Design review of a minibinder against a bacterial N-acetyltransferase

A tryptophan on a strand of the target, an N-acetyltransferase from the Terrabacteria group, marks this site, which also takes in an arginine-rich helix and a strand ending in prolines. All structures and binding outcomes here come from computation, and none from an assay.

Target sequence: MPVPTNHPAAGGPGGAGEPARVGLRPWTPDDFGLLHRANTPGMTEHLGGPESEERLRDRQERYLAAADPVTGVMYSVVLLPGGTPVGTIGYWERLWEGRPVYETGWNVFPEYQHRGIAARAAALTVDRVRAQRRHRHLHAYPAADNPASNAICRKAGFSLLGECDVEYPPGHMMRCHNWRLDLHAP

Starting design, a 64-residue minibinder: MTMAEYAVKMFRKMPEKDKEEAKEYVRKKMGFKKPLTDEDVEKLLGNPEALQKFMRLYNSLYPR

Backbone model:
Amino acid sequence: MPVPTNHPAAGGPGGAGEPARVGLRPWTPDDFGLLHRANTPGMTEHLGGPESEERLRDRQERYLAAADPVTGVMYSVVLLPGGTPVGTIGYWERLWEGRPVYETGWNVFPEYQHRGIAARAAALTVDRVRAQRRHRHLHAYPAADNPASNAICRKAGFSLLGECDVEYPPGHMMRCHNWRLDLHAP
Amino acid sequence: MTMAEYAVKMFRKMPEKDKEEAKEYVRKKMGFKKPLTDEDVEKLLGNPEALQKFMRLYNSLYPR
């Protein structure tokens, strides 16, 4: 049976390093390029495809306006301590089945996927939303055929309520899963 | 704040081109034949069915 060896000086390149830490930075004007990086056919395949430049500029304005923790904040997801941006995440208000809820959503750029970054960013976001008492429930609505996003919801402590339809883009219904987290539960 | 009050607040903040789209969407989904004014929509948002239709469009227009 192999015995793990832990020699600080003999750990080799990168072998003794700690796992990358994840941070959330509130959205800034300098983050517009991150919207472009997320706007590829591959990253938007479960969202109806890439947005036009006009729609990206509108999104940038909405993200910049999302600066009140009570109603929602958009963040860049960064690796620490270097601050490398690796994705986006946030929360906002939504009317769902006649009730106001919080909603969350995220992306991680392809070269950083499968490293637990989205799940860690989601956990950080849940902590921040839990401090807000305006709405009891936080939802996520990943496409039903997006196993990575659904797995992240489960890891972040959401409960699957079932399938639902979400209209996006206007005029088109997407089959999604309805994941819910009770922010008032201990 | 009530759900209807929230929706009215959101509608009032929308750019004019998006208000026009929202009025036409609500008109069509509710089965009205005549164009709706801003005031018509604001009154309709007190109706649960109209409120639900409006908020579906709103979330679709302004994804995050």
């Amino acid at each position: 049976m192999p015995v793990p060896t832990n020699h600080p000086a003999a750990g080799g390149p990168g072998g003794a390093g700690e796992p990358a830490r994840v941070g959330l930075r509130p959205w800034t004007p300098d983050d517009f390029g991150l919207l472009h990086r997320a706007n590829t056919p591959g990253m938007t395949e479960h969202l109806g495809g890439p947005e036009s430049e006009e729609r990206l500029r509108d999104r940038q304005e909405r993200y910049l306006a999302a600066a009140d923790p009570v109603t929602g904040v958009m963040y860049s997801v960064v690796l620490l301590p270097g601050g490398t941006p690796v994705g986006t995440i946030g929360y906002w208000e939504r009317l769902w089945e006649g009730r106001p809820v919080y909603e969350t959503g995220w992306n991680v750029f392809p070269e950083y996927q499968h490293r637990g970054i989205a799940a860690r960013a989601a956990a950080l976001t849940v902590d921040r939303v839990r401090a807000q008492r305006r709405h009891r429930h936080l939802h996520a609505y990943p496409a039903a055929d997006n196993p990575a996003s659904n797995a992240i919801c489960r890891k972040a402590g959401f409960s699957l309520l079932g399938e639902c339809d979400v209209e996006y883009p206007p005029g088109h219904m997407m089959r999604c899963h309805n994941w819910r987290l009770d922010l008032h539960a201990p | 704040m009530t759900m209807a009050e929230y929706a009215v607040k959101m509608f009032r903040k929308m750019p004019e081109k998006d208000k026009e789209e929202a009025k036409e969407y609500v008109r069509k989904k509710m089965g009205f034949k005549k164009p709706l004014t801003d005031e018509d929509v604001e009154k309709l948002l007190g109706n649960p069915e109209a409120l639900q239709k409006f908020m579906r469009l709103y979330n679709s227009l302004y994804p995050r």

At the start, the binder's fourth helix lies against target L95, E167 and P170, and its last residue, R64, reaches the tryptophan, W92. Each variant is built on the best design so far and compared with it. All mutations are in the binder.

Variant 1. S60->K appears to impair predicted binding severely. The serine, in helix 4, hydrogen-bonds to the backbone of target E167 and touches P170. With lysine no reliable pose emerges, perhaps because a long side chain does not fit there.

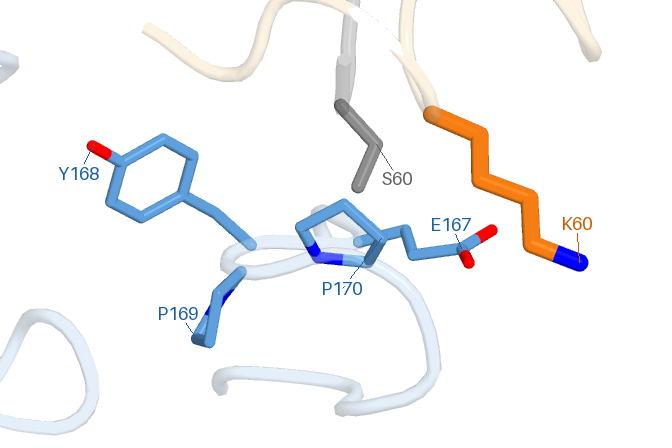
S60->K beside target E167, Y168 and P170, with the old side chain gray, the new one orange and target residues blue. Dashes in these pictures mark polar contacts in a single prediction; some don't hold up in repeat predictions, and the text doesn't count them.

Variant 2. For P63->F, we'd expect much stronger binding, and the mutation is kept. Proline, in the binder's tail, makes backbone hydrogen bonds to target R59 and R62. Phenylalanine instead settles against target Y63, M74 and W92, probably burying nonpolar surface. The binder shifts, gaining a hydrogen bond from its M1 to target R134 and losing the one from its S60 to target E167.

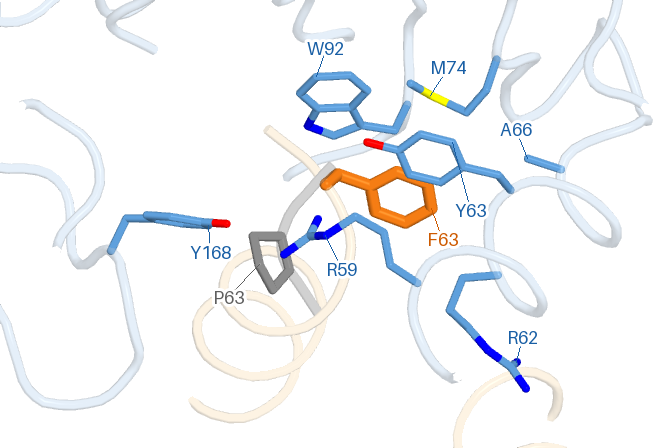
P63->F with target R59, R62, Y63, M74 and W92.

Variant 3. F63->I: a far worse predicted binder. The ring that meets target Y63, M74 and W92 is gone, and the binder cannot be placed with confidence. Hydrophobic character alone seems insufficient here.

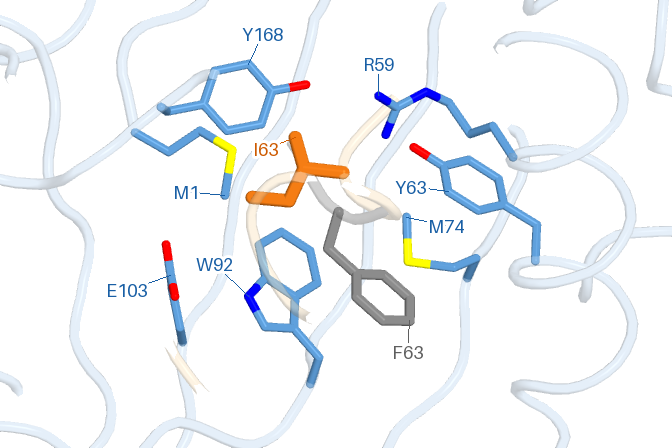
F63->I, laid onto the earlier design's pose, with target Y63, M74 and W92.

Variant 4. In the modelled complex, M1->G binds far less favorably. The backbone hydrogen bond to target R134 disappears, and glycine finds no lasting contact. Binder Q52 also loses its bond to target G98. A more flexible terminus may be the cause.

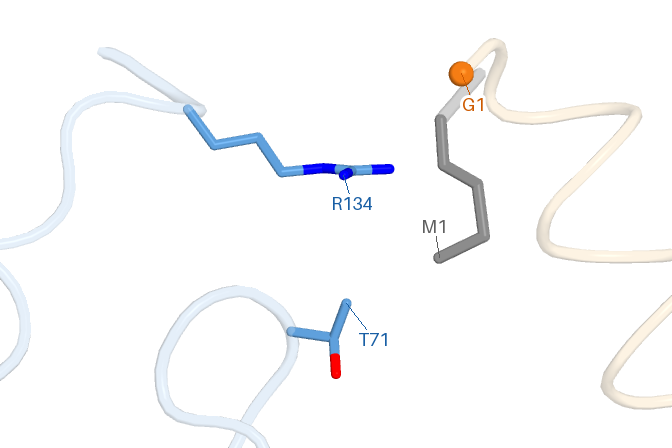
M1->G with target T71 and R134.

Variant 5. The computed consequence of R64->I is a loss in binding. The terminal arginine forms a salt bridge with target E51 and a hydrogen bond with Y168, whereas isoleucine moves to target M74, T88, G105 and W106. These new contacts apparently do not repay the lost polar ones.

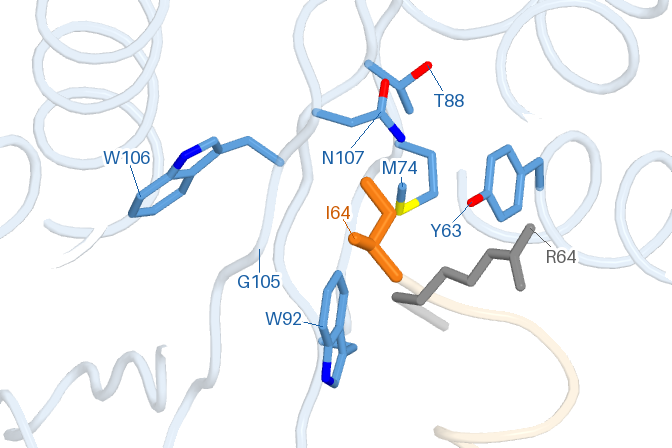
R64->I with target M74, T88, G105 and W106.

Variant 6. Should K17->L be made, recognition of the target is predicted to deteriorate sharply. This helix 2 lysine pairs with target E54 and D58. Leucine cannot form those salt bridges, which may be why no dependable pose remains.

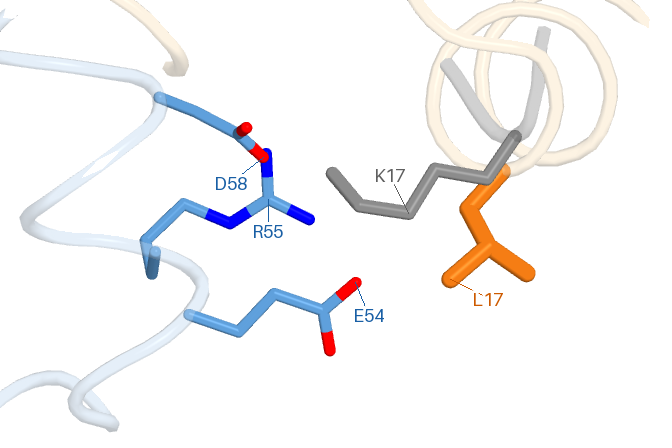
K17->L with target E54, R55 and D58.

Variant 7. L61->Y appears to weaken modelled binding greatly. Leucine, in helix 4, touches target P170 and bonds through its backbone to R55 and R59. Tyrosine still reaches all three and adds target R62, while binder Q52 loses its bond to target G98. The contacts do not readily explain so large a drop.

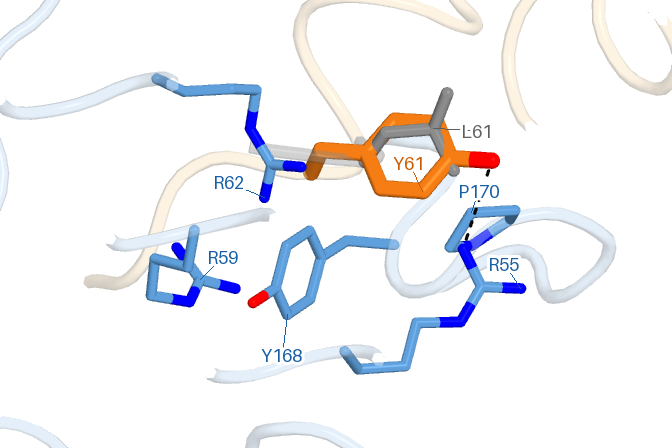
L61->Y with target R55, R59, R62 and P170.

Variant 8. For S60->I, we'd expect weaker binding. Both residues rest on target Y168 and P170, but with isoleucine, binder L61 leaves target P170 and binder R64 leaves target Y168. The branched side chain may crowd them away.

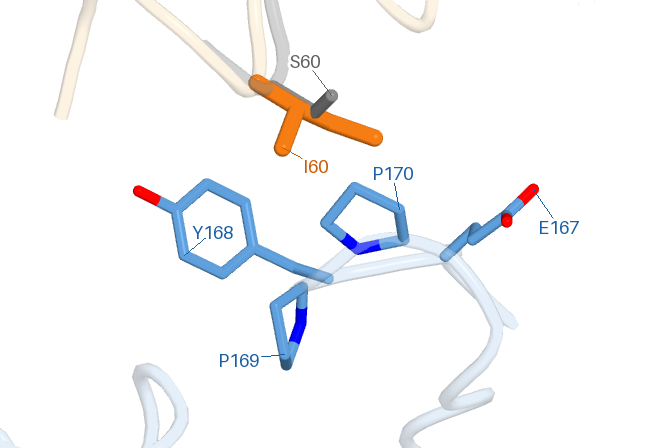
S60->I with target Y168, P169 and P170.

Variant 9. N59->D: a much poorer binder, by prediction. This helix 4 asparagine hydrogen-bonds to the backbone of target E93, and aspartate leaves the pose uncertain. It probably suffers from lacking the amide donor and from bringing negative charge near a glutamate.

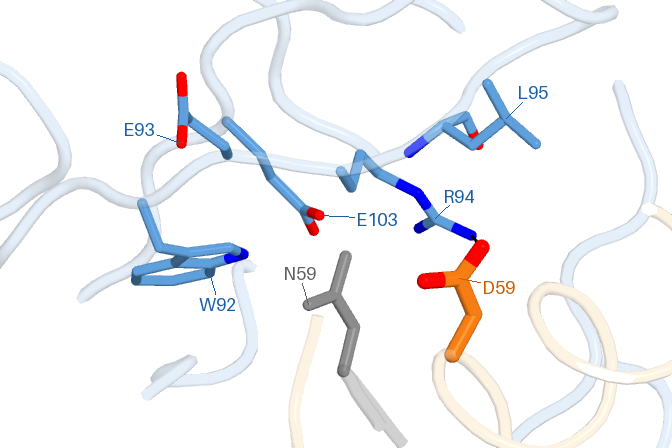
N59->D with target W92, E93 and R94.

Variant 10. In the computed complex, S60->A binds more favorably, and it is carried forward. Serine touches target Y168 and P170 but has had no hydrogen bond to the target since the pose shifted. Alanine retains the P170 contact, and a small nonpolar group plausibly suits that ring better than a hydroxyl.

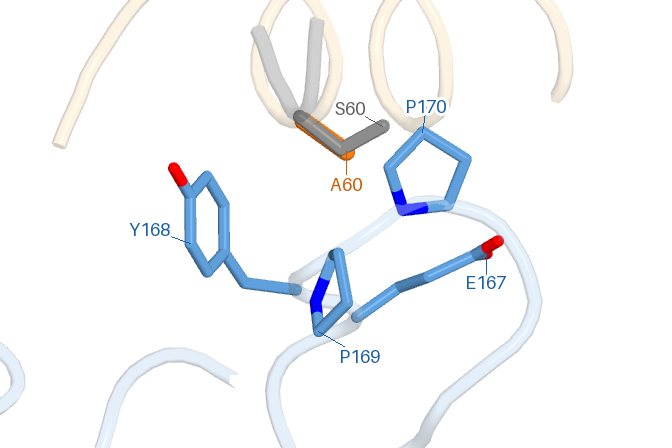
S60->A with target Y168, P169 and P170.

Variant 11. The predicted consequence of R56->Y is a large gain, and it joins the design. Arginine, in helix 4, forms a salt bridge with target E167. Tyrosine bonds to that residue's backbone and lies against both it and P170, which seems the better fit. The binder shifts again: its Y6 gains target V70 and R134, while its D18 gives up a salt bridge to target R55.

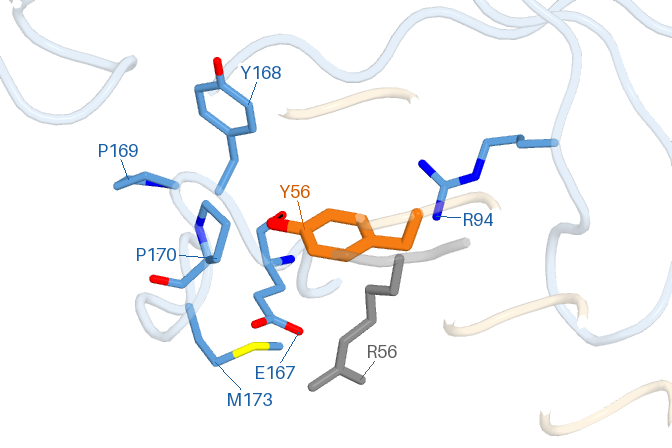
R56->Y with target R94, E167 and P170.

Variant 12. Should F63->T be made, recognition is expected to fall steeply. Phenylalanine now sits among target A66, G72, V73, M74 and W92. Threonine, presumably too small and polar for this patch, yields no convincing pose.

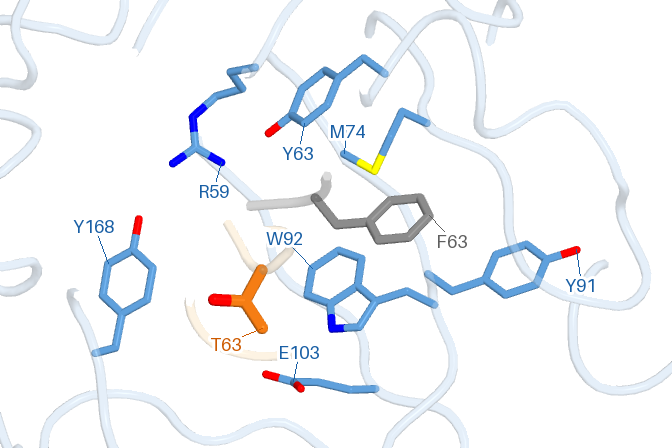
F63->T with target Y63, M74 and W92.

Variant 13. Y6->L appears to harm predicted binding badly. The helix 1 tyrosine covers target V70, T71 and R134, whereas leucine only grazes T71, E93 and R134. Binder M3 and M10 lose target L95 and T71 respectively, suggesting that the ring helps seat this helix.

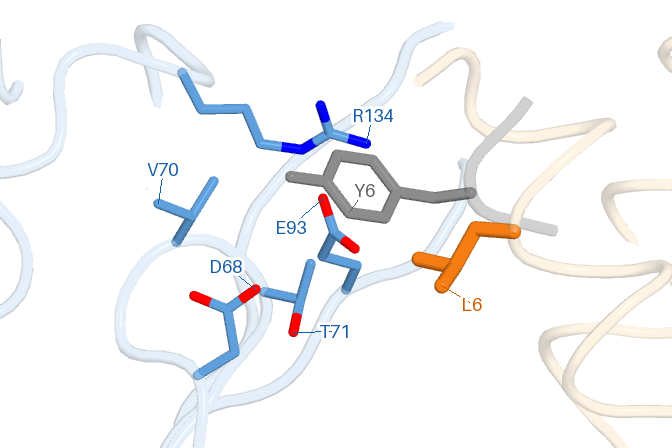
Y6->L with target V70, T71, E93 and R134.

Variant 14. For F63->P, we'd expect far weaker binding. Restoring the starting residue removes the ring from target M74 and W92 and leaves no well-defined complex. The mutations kept since then evidently cannot make up for it.

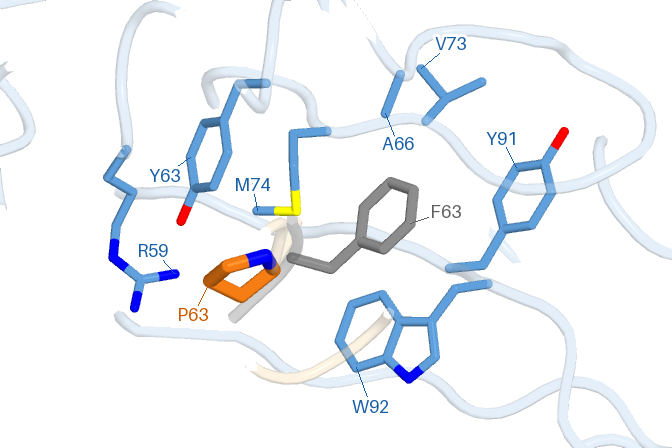
F63->P, laid onto the earlier design's pose, with target A66, V73, M74 and W92.

Variant 15. L61->K: a far worse binder as modelled. Leucine now leans on target R62, while lysine contacts target P170 in a shifted pose that costs binder Y6 and M10 contacts. Repulsion from the target's arginines may contribute, though uncharged tyrosine also fares badly here, so shape probably matters too.

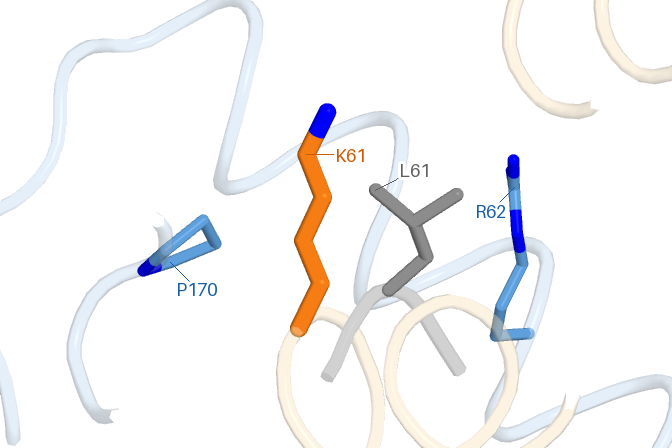
L61->K with target R62 and P170.

Variant 16. In the predicted complex, Y62->R binds much less favorably. The tyrosine ending helix 4 lies on target R62 and A66. Arginine keeps only the contact with target R62, a pairing of like charges that is probably unfavorable. Binder Y6 also loses target V70 and R134, and binder M10 loses target T71.

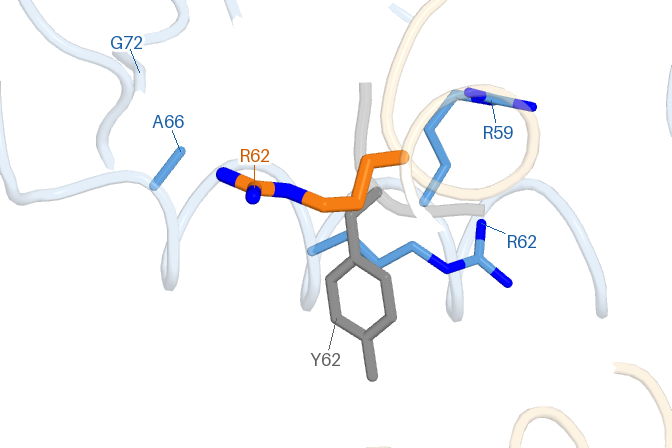
Y62->R with target R59, R62 and A66.

Variant 17. The computed consequence of R64->F is a large loss. Phenylalanine trades the salt bridge with target E51 for contact with W92 and Y168, and binder Y6 and M10 again lose contacts. Together with the isoleucine result, this suggests that the charge pair helps position the binder.

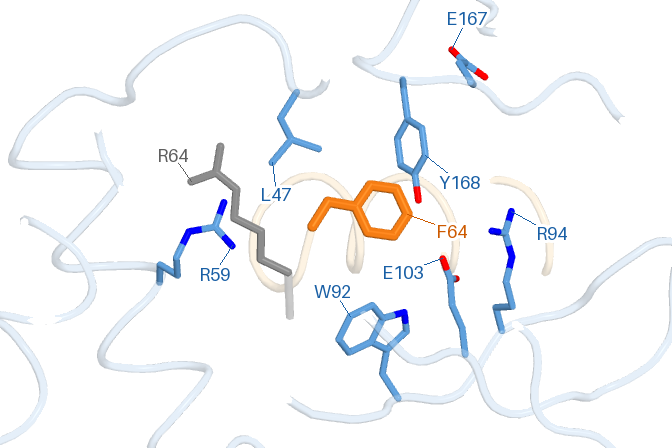
R64->F with target L47, R59, W92 and Y168.

The best design overall is P63->F + S60->A + R56->Y, which has a confidently modelled interface and is predicted to bind far better than the start.

Final design: MTMAEYAVKMFRKMPEKDKEEAKEYVRKKMGFKKPLTDEDVEKLLGNPEALQKFMYLYNALYFR

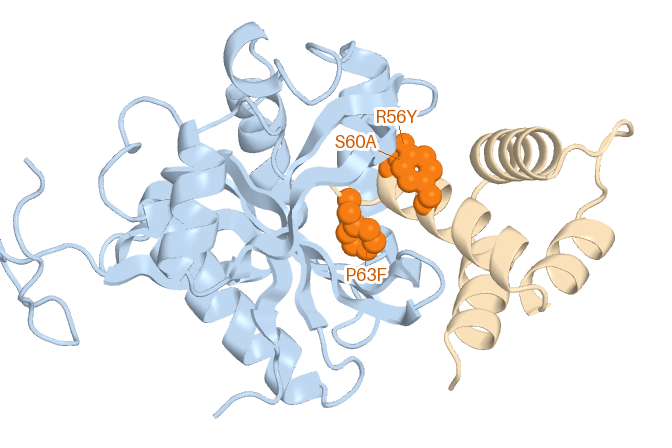
The final complex, with the target pale blue, the binder pale orange and the side chains that differ from the start as orange spheres.

The predictions favor a binder whose fourth helix and tail carry the interface. They call for phenylalanine at 63 against target M74 and W92, and tyrosine at 56 against target E167 and P170. Between them, they favor asparagine at 59 for the backbone of target E93, a residue as small as alanine at 60, and leucine and tyrosine at 61 and 62 against target R62. At the other end of the chain, binder M1 and Y6 hold the area around target R134. Positive charge is favored where it has an acidic partner, as binder K17 has in target D58 and binder R64 in target E51, although tyrosine outdoes such a pair at 56.

The predictions argue against smaller, nonaromatic residues at binder positions 6 and 63, glycine at 1, bulk at 60, tyrosine at 61, an acid at 59, positive charge at 60 through 62, and hydrophobic replacements at 17 and 64.